# Stepwise swaps in a minibinder against a Campylobacter DUF3137 protein

The starting design was an 85-residue minibinder, modelled against a DUF3137 domain-containing protein from Campylobacter ureolyticus.

Target (possibly a single domain): MKFKGKIFNARLKKEFDSKVLITNLGIISAKNLKEIKLDSVKFSQNFKVFSSDLTKAFYILNPVFIERLESLVGDKKADILLYKDEILIILDNKIDSLEPNLFKKITSLDTQEFTDQIQSFEKLIKFLRLS

Starting binder: MKFSKKEQKIIKKALKHAKKQAKKVKKLRTEEGIVVVDVDEYDDDEDKEDLYLFLLLLIKLVKAIRDGKFTPKTILSLAKEVLLP

Here is the predicted structure of the unmutated complex.
């Protein structure tokens, strides 16, 4: 199994007693979680949402959270887990298996892309810590 | 306390990647409990559960490096926490 991407982790300084999993990458298991259907058709076309507590998941998945999450993820695939006092994001880089040069590319140290992703994550974390 | 061959492989890979990432993590904003790890290559015939365990152990090891607690005792404790819950 191949993986190239980034892992973001942060403390939220508050605790969730339920799991919320947002996924279209499929690395984090949804075992023992129930699927939630959101009102947002656009978001639901791209992500599935699972939780152990449906009511708390709806509070977390408000329009601001979704906007900031989408800004971080862009057109890439990701798994996002909220549990206890932490958020974990596994962000996949798109890998085009039809182009061997892209497939074998060594990681680009694009300082600006990395900086932008960190800034987007920080905005997401600030929102989660205030709400 | 003995790890299987599969678990030992996960530990070795996570340690290799964590040491590589240590050069990059020094520039991150760690004061707010934020850690970002860039995985430039993971290529193995393992299933996605093993990939998840690798990623989870990797982030914990990077945190240990950030905190100045990257010792054999801490590495063993983190490996147990992830692989032998």
């Amino acid at each position: 199994m191949k993986f190239k991407g980034k892992i973001f982790n942060a403390r939220l300084k508050k605790e969730f007693d339920s799991k919320v999993l947002i996924t279209n990458l499929g690395i984090i298991s949804a075992k023992n979680l129930k699927e939630i259907k959101l009102d947002s058709v656009k978001f639901s076309q791209n992500f599935k949402v699972f939780s152990s507590d449906l009511t708390k998941a709806f509070y977390i998945l408000n329009p601001v959270f979704i906007e900031r999450l989408e800004s971080l993820v862009g057109d890439k695939k990701a798994d996002i887990l909220l549990y206890k006092d932490e958020i974990l994001i596994i962000l996949d880089n798109k890998i085009d298996s039809l182009e061997p040069n892209l497939f074998k590319k060594i990681t680009s140290l694009d300082t600006q892309e990395f900086t932008d992703q960190i800034q987007s994550f920080e905005k997401l974390i600030k929102f989660l810590r205030l709400s | 306390m003995k790890f299987s061959k599969k678990e030992q492989k996960i530990i070795k890979k996570a340690l290799k990647h964590a040491k590589k990432q240590a050069k990059k993590v020094k520039k991150l904003r760690t004061e707010e409990g934020i850690v970002v790890v860039d995985v430039d290559e993971y290529d193995d015939d393992e299933d996605k559960e093993d990939l998840y365990l690798f990623l989870l152990l990797l982030i914990k090891l990077v945190k240990a490096i950030r905190d100045g607690k990257f010792t054999p005792k801490t590495i063993l404790s983190l490996a147990k926490e992830v692989l032998l819950p």

The binder's first strand paired with the target's strand at Gly5, Ile7 and Asn9, and its second strand with Met1 and Phe3. Its second helix laid Leu51, Tyr52 and Leu55 over a hydrophobic patch including target Phe3, Ile7, Ile27 and Ile90. Binder Leu28, Ile34 and Val36 reached the target's helical Phe114 and Phe121.

Every complex here was computed, so structures and binding outcomes are predictions, not measurements. Each step started from the current lead, which only an improvement replaced.

## Step 1: E32Y/D38W/K63N

After E32Y/D38W/K63N, the binder showed a predicted loss in affinity relative to the starting design. Binder Tyr32 and Trp38 added packing on target Ile125 and Phe114, respectively. However, salt bridges from binder Glu32 to target Arg129 and from binder Lys63 to target Glu86 disappeared, as did backbone hydrogen bonds nearby. The added bulk apparently did not repay those losses.

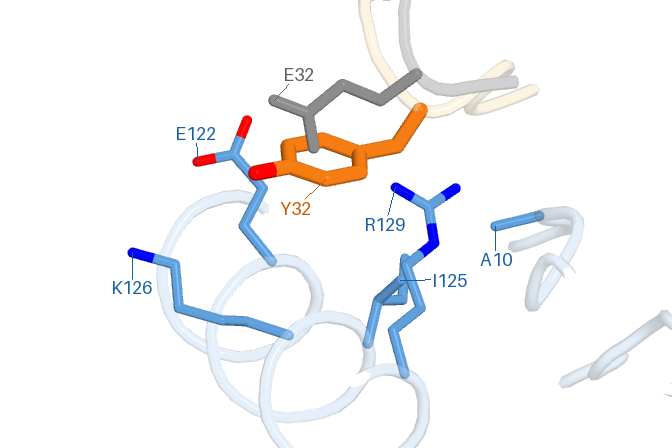
E32Y near target Glu122, Ile125 and Arg129, with the old side chain gray, the new one orange and target residues blue. Dashes in these pictures mark polar contacts in a single prediction; the discussion ignores those that don't recur across predictions.

## Step 2: I34M/Y42W/L51I

Versus the current lead, I34M/Y42W/L51I was predicted to bind far worse, and no reliable complex emerged. Binder Ile34 had rested on target Phe121, while binder Tyr42 and Leu51 shared target Phe3. All three replacements were hydrophobic, suggesting that shape mattered somewhere among them.

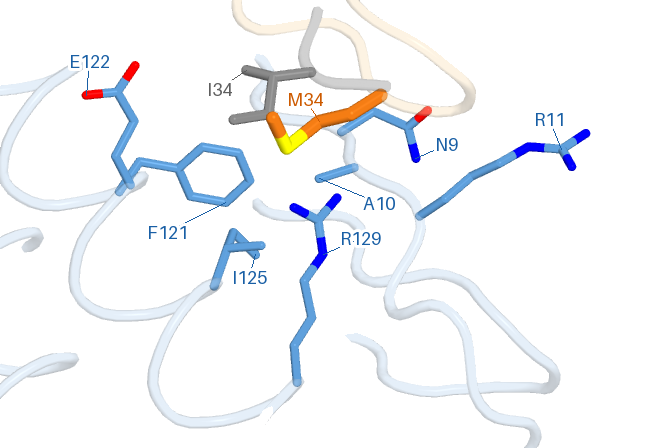
I34M, overlaid on the earlier pose, near target Phe121, Glu122 and Ile125.

## Step 3: L28Q

Computed binding strength for L28Q seemed higher than for the current lead, and the swap was carried forward. Binder Leu28 had packed on target Phe114, which Gln28 only grazed. Meanwhile, binder Ile34, Val36 and Tyr52 gained contacts with target Ile125, Ile118 and Ile90, respectively. Giving up one hydrophobic contact may have let the binder settle better overall.

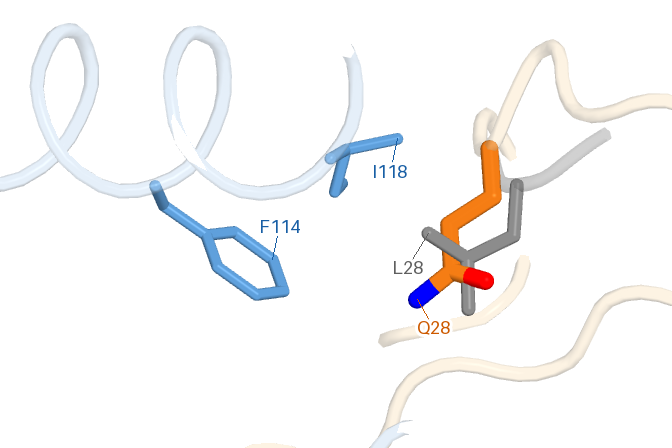
L28Q beside target Phe114 and Ile118.

## Step 4: V37A

Per the model, V37A probably lowered affinity sharply, leaving the binder's placement uncertain. Binder Val37 had shared backbone hydrogen bonding with target Ile7. Alanine can do that too, so the contact alone did not explain the loss. Valine's branched side chain favors strands and may have held this one in shape.

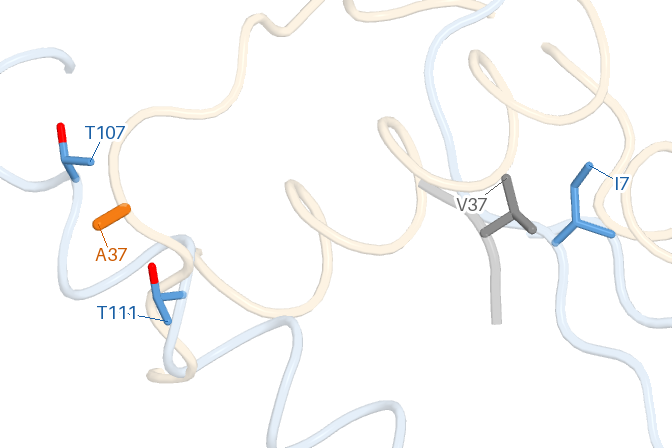
V37A, overlaid on the earlier pose, near target Ile7, Thr107 and Thr111.

## Step 5: D40E

With D40E, the predicted outcome was essentially no change, and the current lead stayed. Either acid in this binder loop only brushed target Lys4, so the extra length apparently offered little.

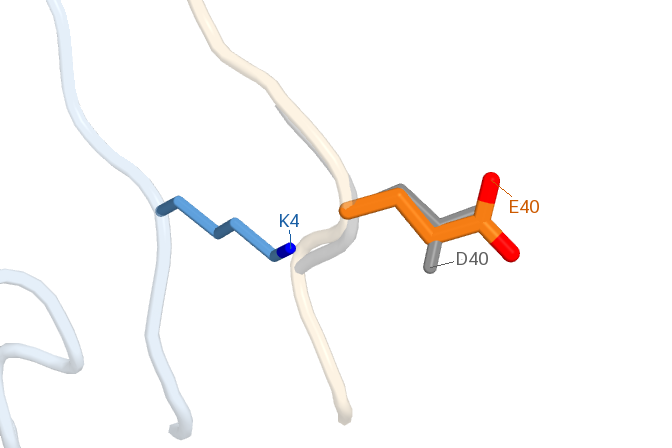
D40E beside target Lys4.

## Step 6: D45G/L55E

After D45G/L55E, the binder showed a large predicted loss in affinity, with no dependable pose. Binder Asp45 had hardly met target Met1, whereas binder Leu55 had nestled among target Phe3, Ile7, Ile27 and Ile90. Burying a charge there was the likelier cause, although the swaps were not separated.

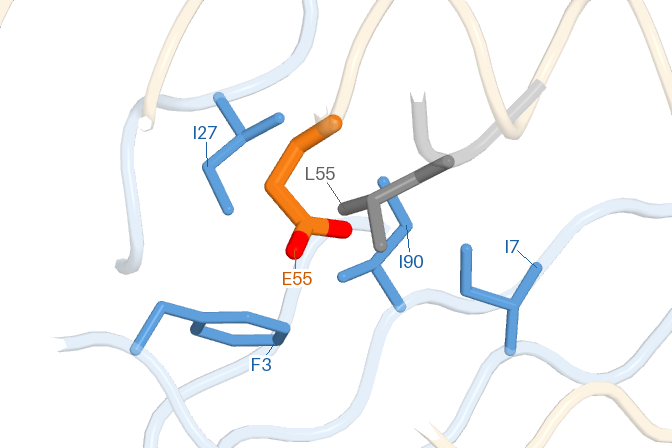
L55E among target Phe3, Ile7, Ile27 and Ile90.

## Step 7: E31D/D45E

Versus the current lead, E31D/D45E was predicted to bind about equally well and was not kept. Binder Asp31 lost the glutamate's faint contacts with target Glu122, Lys126 and Arg129, while binder position 45 still skimmed target Met1. Both swaps preserved charge at the interface's margins.

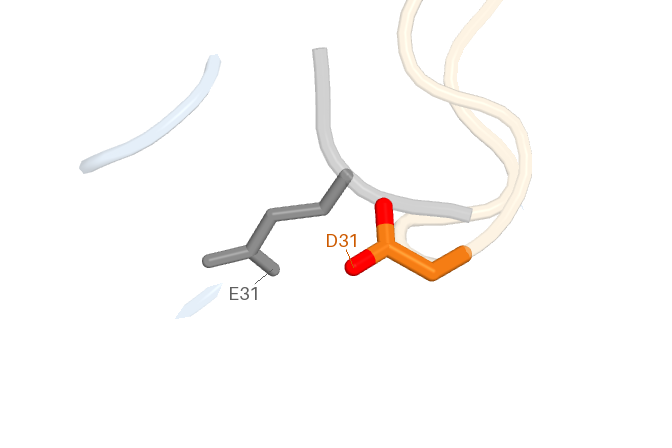
E31D, with the old binder overlaid on the new pose and no target residue close enough to draw.

## Step 8: K60R/K63I

Modelled binding strength for K60R/K63I seemed higher than for the current lead, and both swaps were kept. Binder Lys63 had bonded to target Asn9 and Glu86, whereas Ile63 only grazed Asn9. Binder Arg60 took over the Glu86 salt bridge, from a position where lysine had made no lasting contact. Arginine's broad charged group may have met that acid better, but neither swap was tested alone.

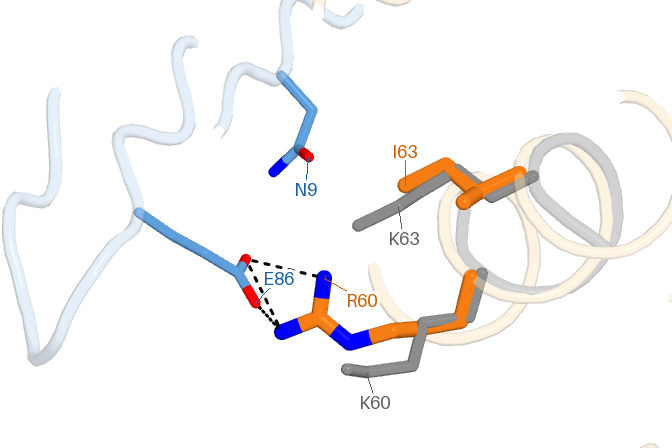
K60R and K63I near target Asn9 and Glu86.

## Step 9: I34S

Per the model, I34S probably lowered affinity greatly, and no trustworthy pose was found. Binder Ile34 had packed against target Phe121, Glu122 and Ile125. In this background, small, polar serine presumably left too little support against that helix.

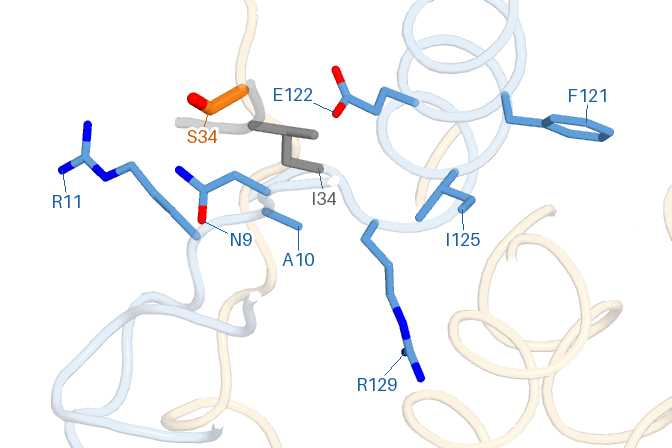
I34S near target Phe121, Glu122 and Ile125.

## Step 10: V37E/D38R/L55R

With V37E/D38R/L55R, the predicted outcome was a steep decline, without a convincing complex. Binder Val37, which had paired with target Ile7, became charged, and binder Asp38, which had lain against target Lys6, became a potentially repulsive arginine. Binder Arg55 put charge where leucine had filled the hydrophobic patch. Any of these could have contributed.

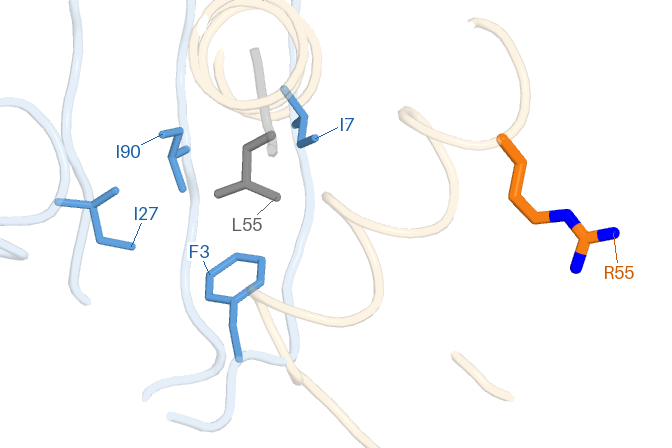
L55R, overlaid on the earlier pose, among target Phe3, Ile7, Ile27 and Ile90.

## Step 11: D47I/L51M

After D47I/L51M, the binder showed a large computed loss in affinity. Binder Leu51 had spanned target Met1, Phe3 and Ile27, but Met51 held only Ile27. Binder position 47 lost a marginal contact with target Met1, and binder Glu31 lost bonds it had by then formed with target Glu122 and Lys126. Flexible methionine probably filled the patch less well than leucine.

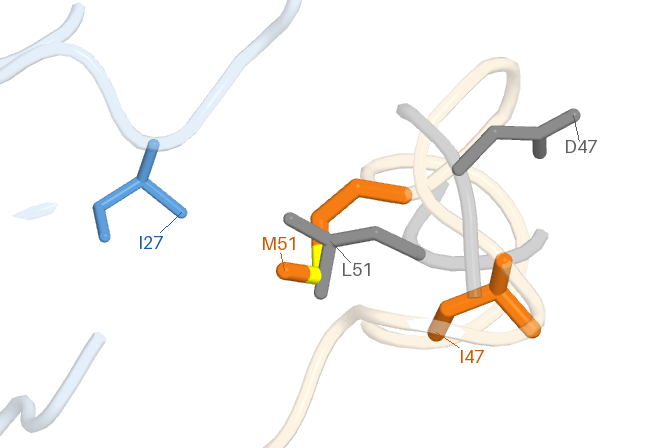
L51M and D47I, with the old binder overlaid on the new pose, near target Ile27.

## Step 12: Y52I

Versus the current lead, Y52I was predicted to bind far worse. Binder Tyr52 had covered target Ile27, Ile28 and Ile90, whereas isoleucine reached only Ile27. New contacts elsewhere, including a salt bridge from binder Asp38 to target Lys6, did not compensate. The ring's reach appeared to matter beyond its hydrophobicity.

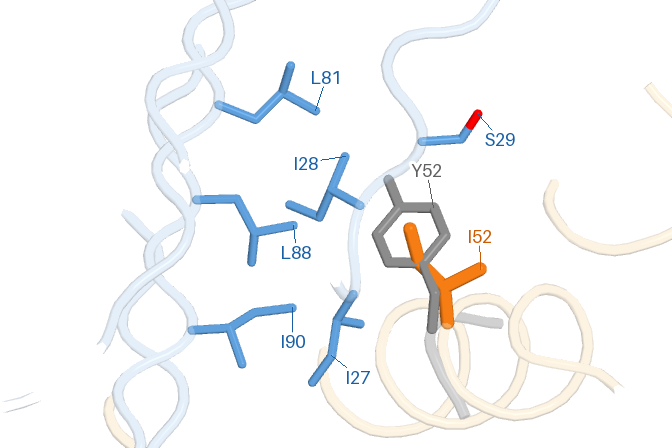
Y52I near target Ile27, Ile28 and Ile90.

## Step 13: D43Q/R60G

Predicted binding strength for D43Q/R60G seemed much lower than for the current lead. Binder Gln43 lost aspartate's contact with target Lys2, and binder Gly60 lost the salt bridge to target Glu86. Both swaps removed complementary charges, and glycine may also have loosened the binder's helix.

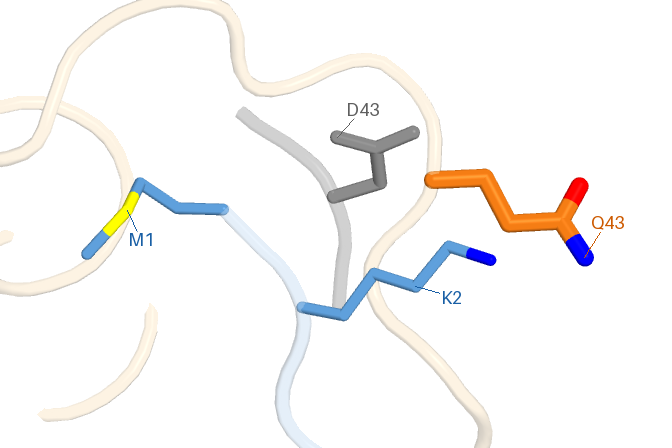
D43Q beside target Met1 and Lys2.

## Step 14: I34S/D38V/E46G

Per the model, I34S/D38V/E46G probably boosted affinity, and all three swaps were carried forward. Binder Ser34 kept only target Phe121 of isoleucine's partners. Binder Val38 stayed against target Lys6 and added Phe114, while binder position 46 still barely reached target Met1. Binder Tyr42 also gained packing on that methionine.

Since I34S alone had fared very poorly, its companions evidently changed the context. Strand-favoring Val38 was a plausible contributor, but it was not isolated. Reaching Phe114 was no guarantee either, as Trp38 had done so in step 1.

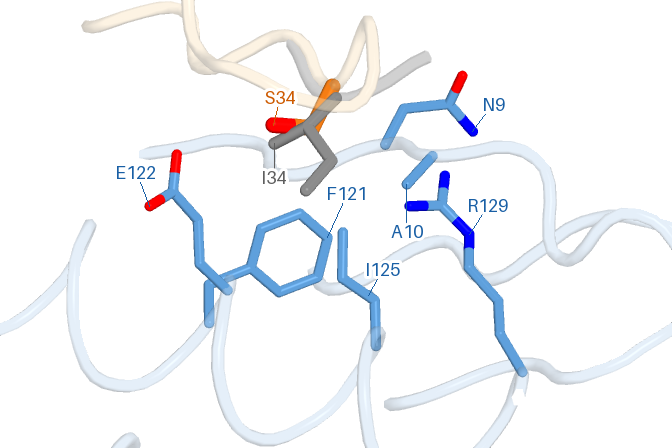
I34S near target Asn9, Phe121 and Ile125.

## Step 15: Y42I/Y52V

With Y42I/Y52V, the predicted outcome was a large decline. Binder Ile42 kept backbone pairing with target Phe3 but lost tyrosine's packing on Met1 and Phe3. Binder Val52 touched only target Ile27, as isoleucine had. The shorter side chains probably left hydrophobic surface uncovered.

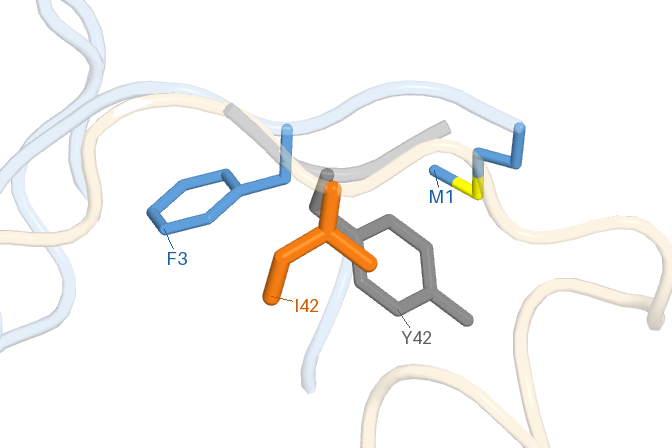
Y42I beside target Met1 and Phe3.

## Step 16: D44R

After D44R, the binder showed a predicted loss in affinity relative to the current lead. Binder Arg44 lost aspartate's backbone hydrogen bonding to target Met1, and binder Tyr42 stopped packing on target Met1 and Phe3. The long, positive side chain may have unsettled this short strand.

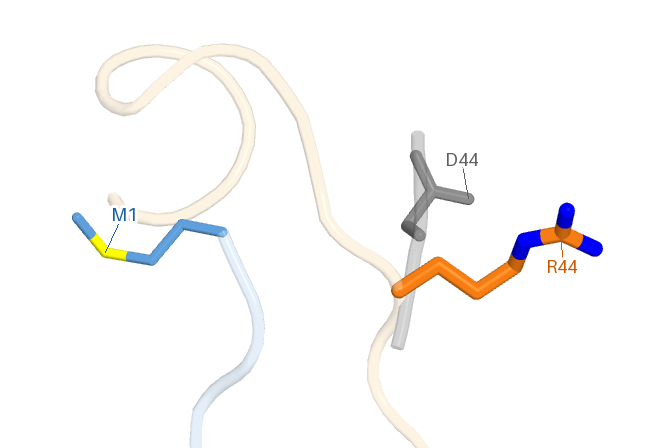
D44R beside target Met1.

## The final design

The best design came from step 14 and carried L28Q/I34S/D38V/E46G/K60R/K63I. It was predicted to bind far better than the start, with a confidently modelled interface.

Final binder: MKFSKKEQKIIKKALKHAKKQAKKVKKQRTEEGSVVVVVDEYDDDGDKEDLYLFLLLLIRLVIAIRDGKFTPKTILSLAKEVLLP

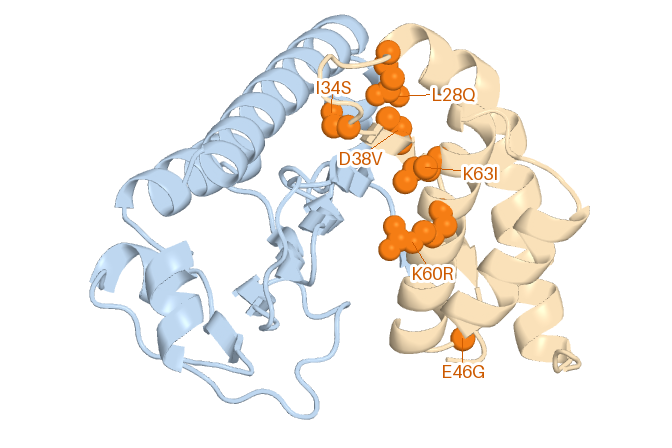
The final complex, with the target pale blue, the binder pale orange and side chains differing from the start as orange spheres.

## What this target wants

The predictions favored strand pairing backed by hydrophobic packing. Binder Val35, Val37 and Val39 paired with target Asn9, Ile7 and Gly5, while binder Val36 and Val38 met target Phe114. Binder Tyr42 and Asp44 continued the pairing at target Phe3 and Met1.

Over the target's Phe3, Ile7, Ile27 and Ile90 patch, the models favored leucines at binder positions 51 and 55 and a large aromatic ring at 52. Around it, they favored binder Arg60 facing target Glu86 and binder Asp43 beside target Lys2, though the evidence for positions 42, 43, 51, 55 and 60 came from combined swaps.

Single swaps argued against alanine at binder position 37, isoleucine at 52 and arginine at 44, and variants with charge at 55 also fared badly. Glutamine was preferred to leucine at 28, and exchanging acids at 31, 40 and 45 mattered little. Serine at 34 was predicted to work only in the variant that also carried Val38 and Gly46, so it should not be transferred alone.